# Side-chain swaps in a nanobody against a staphylococcal eL8-family protein

The target is a ribosomal protein eL8/eL30/eS12/Gadd45 domain-containing protein from Staphylococcus.

Target sequence: MTKEQIFNFLGLAMRARKVKVGESVLISEIKKRNIKLVILSTDASDNAKKNIKNKCDTYHVPFRVFGTRVELGQSLGKEERVNVGVTDSGFSKKLMSMIDEYCKE

Starting nanobody, numbered sequentially along the chain: QWQLVESGGGLVQAGGSLRLSCTASGFTVSRDDMGWYRQTAGNEREWVAFITRKGMAFYADSVKGRFTISRDNAKNTVYLQMNSLKPEDTAVYYCAAFPKEYGVDQQYWGQGTPVTVSS

The two are predicted to dock like this:
Amino acid sequence: MTKEQIFNFLGLAMRARKVKVGESVLISEIKKRNIKLVILSTDASDNAKKNIKNKCDTYHVPFRVFGTRVELGQSLGKEERVNVGVTDSGFSKKLMSMIDEYCKE
Amino acid sequence: QWQLVESGGGLVQAGGSLRLSCTASGFTVSRDDMGWYRQTAGNEREWVAFITRKGMAFYADSVKGRFTISRDNAKNTVYLQMNSLKPEDTAVYYCAAFPKEYGVDQQYWGQGTPVTVSS
């Protein structure tokens, strides 16, 4: 499992309209129970990580730290992104599996 | 005008195989990421497989090891080889194209081809 494979799949999820970006949008969607996975960039500030992680814990949303802001943004065809929310359970399960396998290596 | 046409669906016994085809007209699949979805009555469409324009394939865990997605750019066609079929695979299968362009408004869907797997 490579980083390129994970980012390619995340881009496909975005084109399938199963991705949300932006901290305020993401927190709002977490509260609505629409987010099935949050990916936070490795280079997010400690405050940004804490704020999003706390919401994920409260609403029982799986959370992963993966990819830099530039890498996440590029995978989505966007500028830099600190956080990414996945709204589909199938995509969420696959992404978690890919990230977890990559991180074991 | 452009369209995607699925074929190859039908009735098959559990453990059997089917090969679905998706042929595009009016555009070139070689430049697009392609996917297969399936839908059962009363449920949302479920992702099954993706193949990138460079040929990298991804599968839902429920079909990994049994299904293979491939593309034949010369025939402007994407395939889904479905082996070791289970009754749970019964659904209408849809082909989709995801153009490289930014934005999510440009998605192309086929009409669907029904697959029934009997026990």
């Amino acid at each position: 499992m490579t980083k390129e494979q994970i980012f390619n799949f995340l881009g496909l999820a975005m084109r399938a309209r199963k991705v949300k970006v932006g901290e305020s949008v993401l927190i709002s969607e977490i509260k609505k129970r629409n987010i099935k996975l949050v990916i936070l960039s490795t280079d997010a500030s400690d405050n940004a990580k804490k704020n999003i992680k706390n919401k994920c814990d409260t609403y029982h949303v799986p959370f992963r730290v993966f990819g830099t802001r530039v890498e996440l943004g590029q995978s989505l065809g966007k500028e830099e992104r600190v956080n990414v929310g996945v709204t589909d359970s199938g995509f969420s399960k696959k992404l978690m599996s890919m990230i977890d396998e990559y991180c074991k290596e | 005008q452009w369209q995607l046409v699925e074929s190859g669906g039908g009735l098959v016994q559990a453990g059997g195989s089917l090969r679905l085809s998706c042929t595009a007209s009016g555009f070139t699949v070689s430049r697009d990421d392609m996917g297969w979805y399936r839908q059962t009555a009363g449920n949302e469409r479920e992702w099954v497989a993706f193949i990138t324009r460079k040929g990298m394939a991804f599968y839902a865990d429920s079909v990994k090891g049994r299904f293979t997605i491939s593309r034949d750019n010369a025939k402007n066609t994407v395939y889904l080889q479905m082996n070791s079929l289970k009754p749970e695979d019964t659904a209408v299968y849809y082909c989709a194209a995801f153009p490289k362009e930014y934005g999510v408004d440009q998605q192309y869907w086929g009409q669907g081809t029904p697959v029934t797997v009997s026990s």

All structures and binding effects described here are computed, not measured.

## 1. M56→L/D105→Y

The swaps M56→L/D105→Y are expected to leave binding about as it is. In CDR2, M56 rests against target Q5, whereas leucine only grazes target Q5 and N8. In CDR3, D105 forms a salt bridge with target R17, and tyrosine trades this for packing against target R15. The swaps may each be neutral or may offset one another, and the starting design remains the running best.

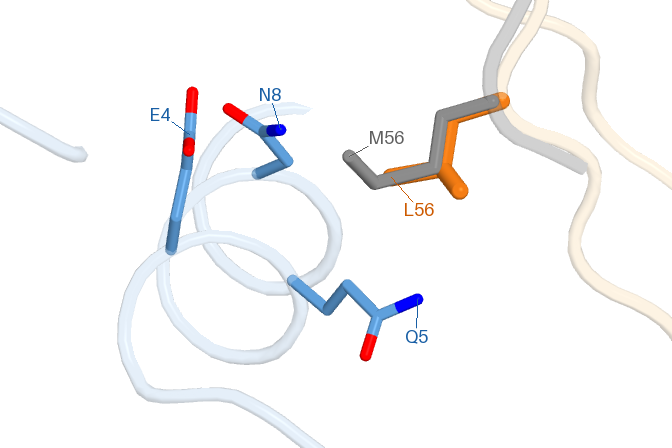
M56→L beside target E4, Q5 and N8, with the old side chain gray, the new one orange and target residues blue. Dashes in these pictures mark polar contacts in a single prediction; the text goes by what most predictions agree on, which may be fewer bonds.

## 2. T52→Y/F58→L

The modelled interaction of the T52→Y/F58→L variant loses much strength against the running best. In the original CDR2, T52 just reaches target L12, while F58 lies against target Q5, F9, L12 and M98. The variant cannot be placed reliably. Leucine may cover this largely hydrophobic patch too poorly, or tyrosine may crowd it.

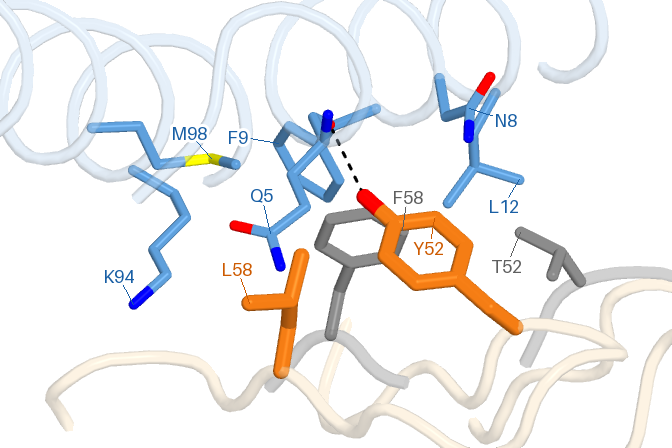
T52→Y/F58→L with target Q5, N8, F9, L12, K94 and M98.

## 3. P99→A

Predicted engagement of the target by the P99→A variant persists essentially unchanged. P99 in CDR3 only brushes target R15, and alanine makes no lasting contact. The salt bridge from binder D105 to target R17 also disappears, suggesting that it is dispensable here. The swap is not kept.

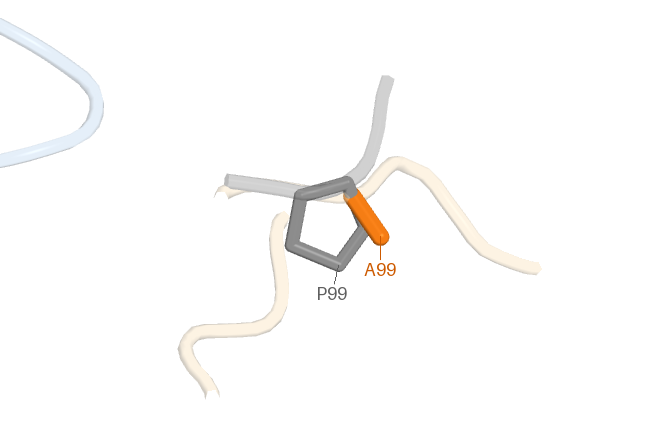
P99→A, with no target residue near enough to be drawn.

## 4. M56→P/D105→Y

Set against the running best, the M56→P/D105→Y variant is predicted to bind more weakly. The original residues meet target Q5 and R17, respectively, but the variant has no dependable binding geometry. It differs from the trial 1 variant only at position 56, which implicates proline, perhaps through its short reach or its constraint on the backbone.

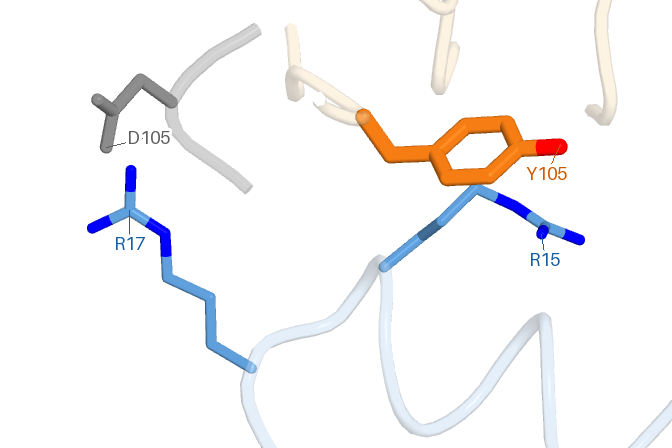
D105→Y near target R15 and R17, with the variant laid onto the earlier design's pose.

## 5. M56→S

With M56→S in place, the binder is predicted to hold the target less well. Methionine lies against target Q5, while the serine variant's placement is uncertain. Taken with leucine and proline, this suggests that position 56 needs a fairly long nonpolar side chain.

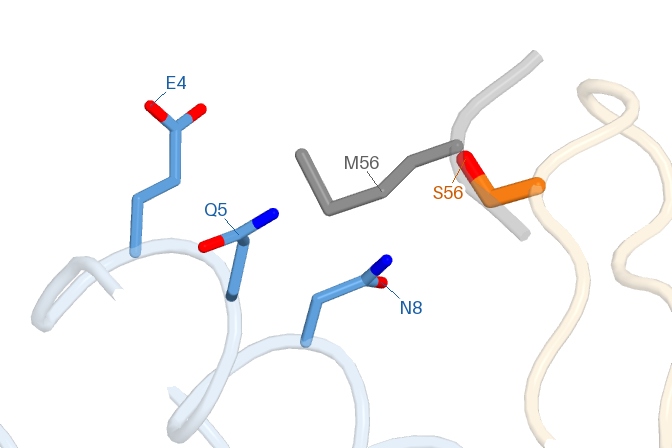
M56→S beside target E4, Q5 and N8.

## 6. D32→N/D105→Y

The swaps D32→N/D105→Y are expected to improve binding, and the variant becomes the running best. Position 32 in CDR1 has no stable target contact before or after. At 105, the salt bridge to target R17 gives way to a hydrogen bond from the binder's backbone, and tyrosine settles against target R15, a suitable partner for an aromatic ring.

Binder D33 also gains packing against target R15, while binder F98 and Q107 lose, respectively, their packing and hydrogen bond there, and binder F50 leaves target F9. Neither swap is tested alone, so the gain belongs to the pair.

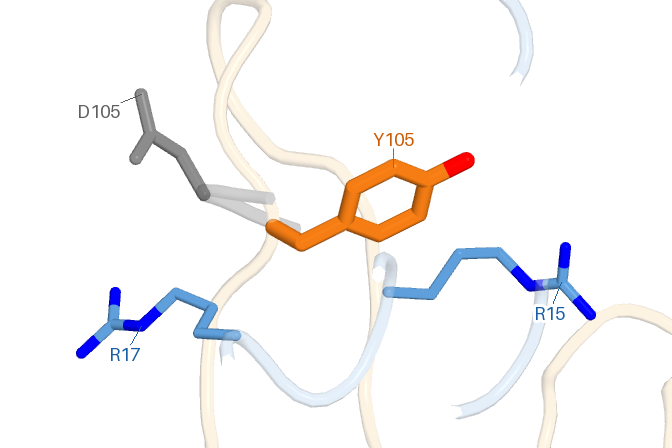
D105→Y with target R15 and R17.

## 7. M56→H/F58→Y

The computed interaction of the M56→H/F58→Y variant is far weaker than that of the running best. Beforehand, M56 touches target N8, and F58 covers target N8, F9 and M98. Afterwards, no trustworthy arrangement emerges. Both swaps add polar groups, which may be costly to bury against these helices.

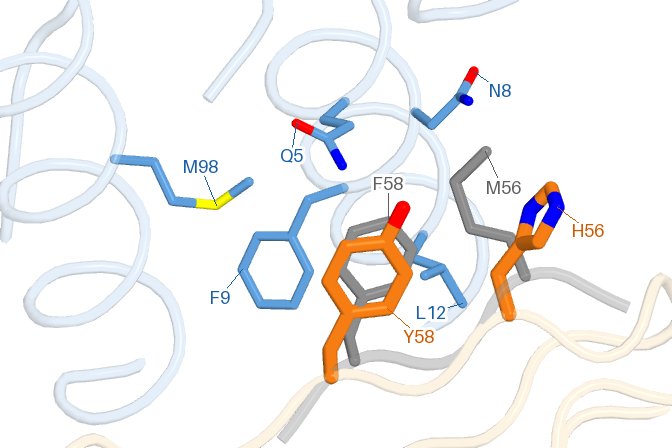
M56→H/F58→Y with target Q5, N8, F9, L12 and M98.

## 8. F58→Y/Q106→D

Predicted engagement by the F58→Y/Q106→D variant wanes sharply. Q106 in CDR3 only skims target R17, whereas F58 sits on the hydrophobic patch, and the variant's contacts cannot be assigned. The recurrence of F58→Y in a large loss suggests that its hydroxyl fits poorly, although the partner swaps may contribute.

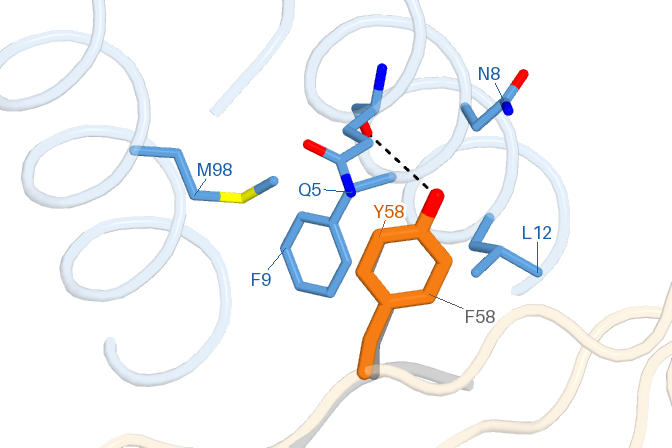
F58→Y with target Q5, N8, F9, L12 and M98.

## 9. F58→H/V104→P

Compared with the running best, the F58→H/V104→P variant is predicted to bind less tightly. The binder docks differently, with histidine retaining target F9 but not target N8 or M98. In CDR3, a marginal contact from V104 to target R17 becomes an equally faint one from proline to target G77. A smaller, more polar ring or a stiffer loop could be responsible.

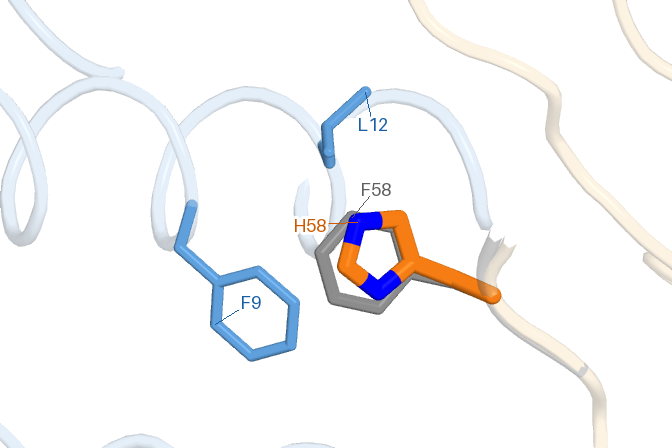
F58→H near target F9 and L12, with the old binder laid onto the new pose.

## 10. D33→E/F58→G

With D33→E/F58→G in place, the binder is expected to bind far worse. D33 in CDR1 lies against target L12 and R15 and forms a salt bridge with the latter, but the variant finds no convincing fit. Glutamate keeps the charge and may misplace it, while glycine removes the ring covering target F9 and M98 altogether.

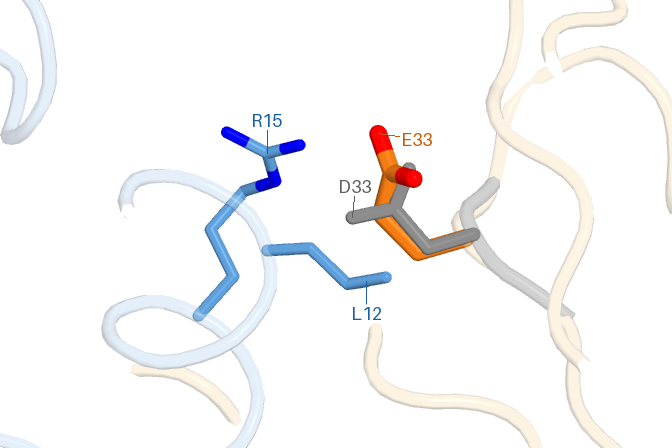
D33→E near target L12 and R15, with the variant laid onto the earlier design's pose.

## 11. Y105→F

The swap Y105→F is expected to weaken binding greatly. Y105 leans on target R15 and hydrogen-bonds through its backbone to target R17. Phenylalanine could in principle do both, yet the variant cannot be positioned with confidence, so these contacts do not explain the loss. A polar group may be needed near the arginines.

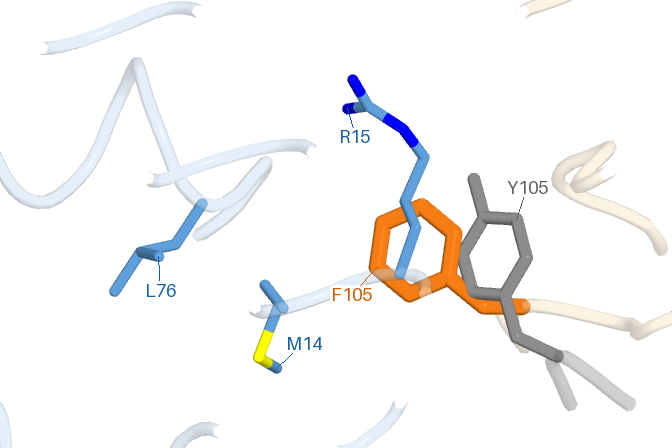
Y105→F with target M14, R15 and L76.

## 12. F98→I/K100→L

The modelled interaction of the F98→I/K100→L variant gains strength over the running best, and both CDR3 swaps are carried forward. Packing at position 98 moves from target A16 to target R15, which L100 also lightly touches, whereas lysine has no persistent contact. Removing a positive charge near arginine may help, as may the shape of isoleucine, but the effects cannot be separated.

Elsewhere, binder F50 and F58 regain target F9 and Q5, respectively, and framework D61 hydrogen-bonds to target S97. Binder D33 loses its packing against target R15, and binder Y105 releases target R15 and R17.

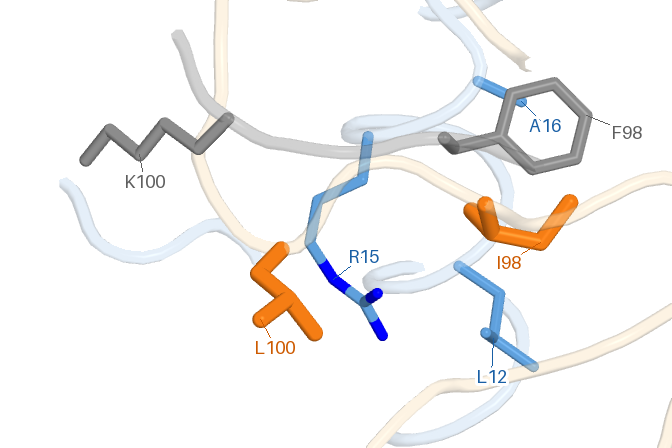
F98→I/K100→L with target L12, R15 and A16.

## 13. P99→A

Predicted engagement by the P99→A variant intensifies, making it the running best. The backbone hydrogen bond from position 99 to target R15 is lost, and alanine makes no regular contact. However, binder R53 and Y105 now rest against target R15, and binder I98 reaches target A16, although F50 and F58 of the binder give up target F9 and L12, respectively.

Removing proline may let the loop seat its other residues better. The same swap is neutral in trial 3, so its value appears to depend on the surrounding sequence.

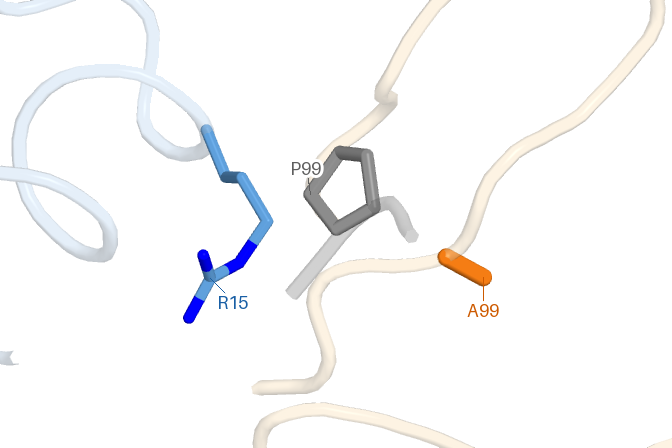
P99→A beside target R15.

## 14. D33→Q

Relative to the running best, the D33→Q variant is predicted to bind far more weakly. Glutamine keeps the contact with target L12 and packs against target R15, but a hydrogen bond replaces the salt bridge. Binder R53 also loses its packing against that arginine. The negative charge probably matters, both in attracting target R15 and perhaps in easing its repulsion of binder R53.

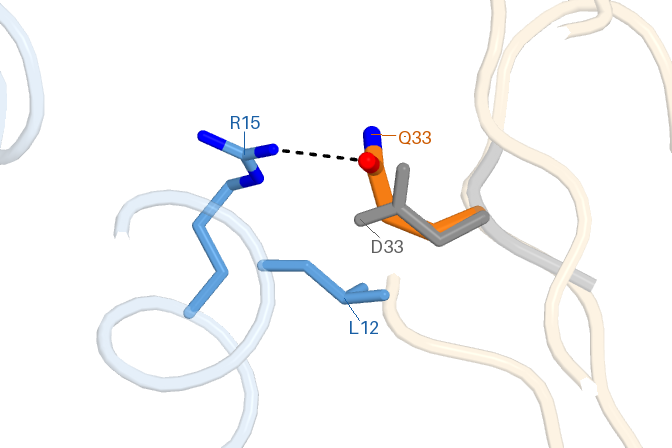
D33→Q with target L12 and R15.

## 15. T28→L/E101→V

With T28→L/E101→V in place, the binder is expected to bind about equally well. Neither position 28 in CDR1 nor 101 in CDR3 consistently reaches the target before or after, which probably explains the tolerance. The running best is unchanged.

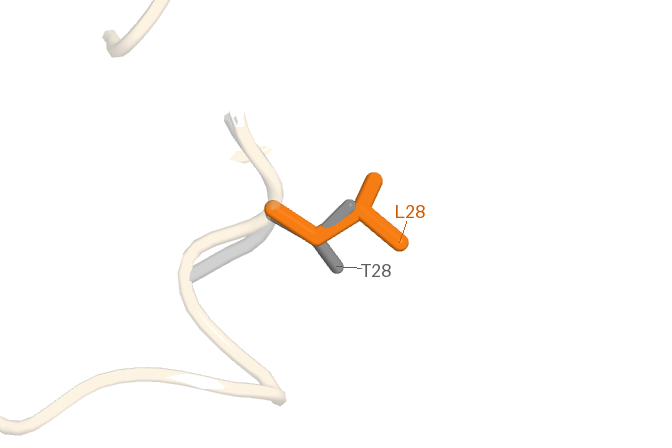
T28→L, with no target residue near enough to be drawn.

## 16. F50→V/Y105→W

The swaps F50→V/Y105→W are expected to leave binding much as it is, and are not kept. Valine preserves the CDR2 contact with target L12, and tryptophan takes over from tyrosine against target R15, although binder F58 loses target N8. Like tyrosine, tryptophan combines an aromatic ring with a polar group, which may explain why it is tolerated here.

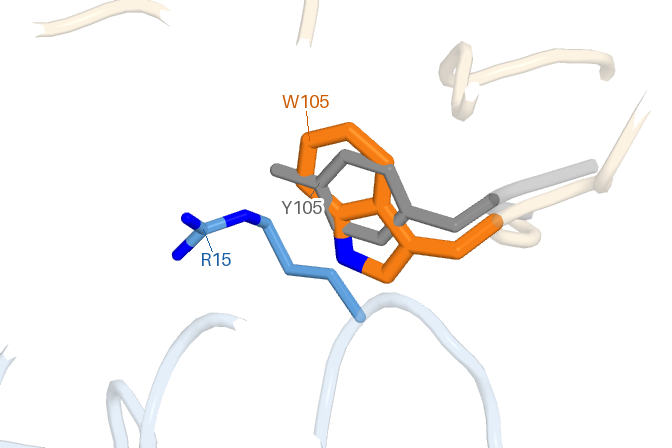
Y105→W beside target R15.

## What the target wants from a binder

The overall best is the trial 13 design, which carries D32→N/F98→I/P99→A/K100→L/D105→Y. It is predicted to bind far better than the starting design, with a confidently modelled interface.

Final sequence: QWQLVESGGGLVQAGGSLRLSCTASGFTVSRNDMGWYRQTAGNEREWVAFITRKGMAFYADSVKGRFTISRDNAKNTVYLQMNSLKPEDTAVYYCAAIALEYGVYQQYWGQGTPVTVSS

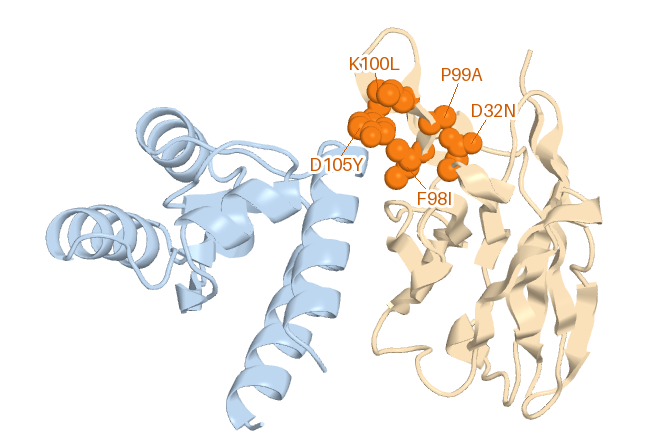
The whole final complex, with the target pale blue, the binder pale orange and side chains that differ from the start as orange spheres.

The predictions favor hydrophobic coverage of the target's helices. This means phenylalanine at binder position 58 against target Q5, N8, F9 and M98, a long nonpolar residue at 56, and a hydrophobic residue at 50 against target L12. Framework W47 covers target F9, G90, F91 and K94, while binder Y59 and D61 make polar contacts with target K94, though no trial varies these binder positions.

Around target R15, the predictions favor aspartate at binder position 33 and an aromatic residue with a polar group at 105, with tyrosine gaining alongside binder N32. They also favor the CDR3 combination of I98, A99 and L100. They disfavor neutralizing position 33, serine or proline at 56, and phenylalanine at 105. Binder F58 is best retained, since every variant replacing it is predicted to bind worse, although each also carries another swap.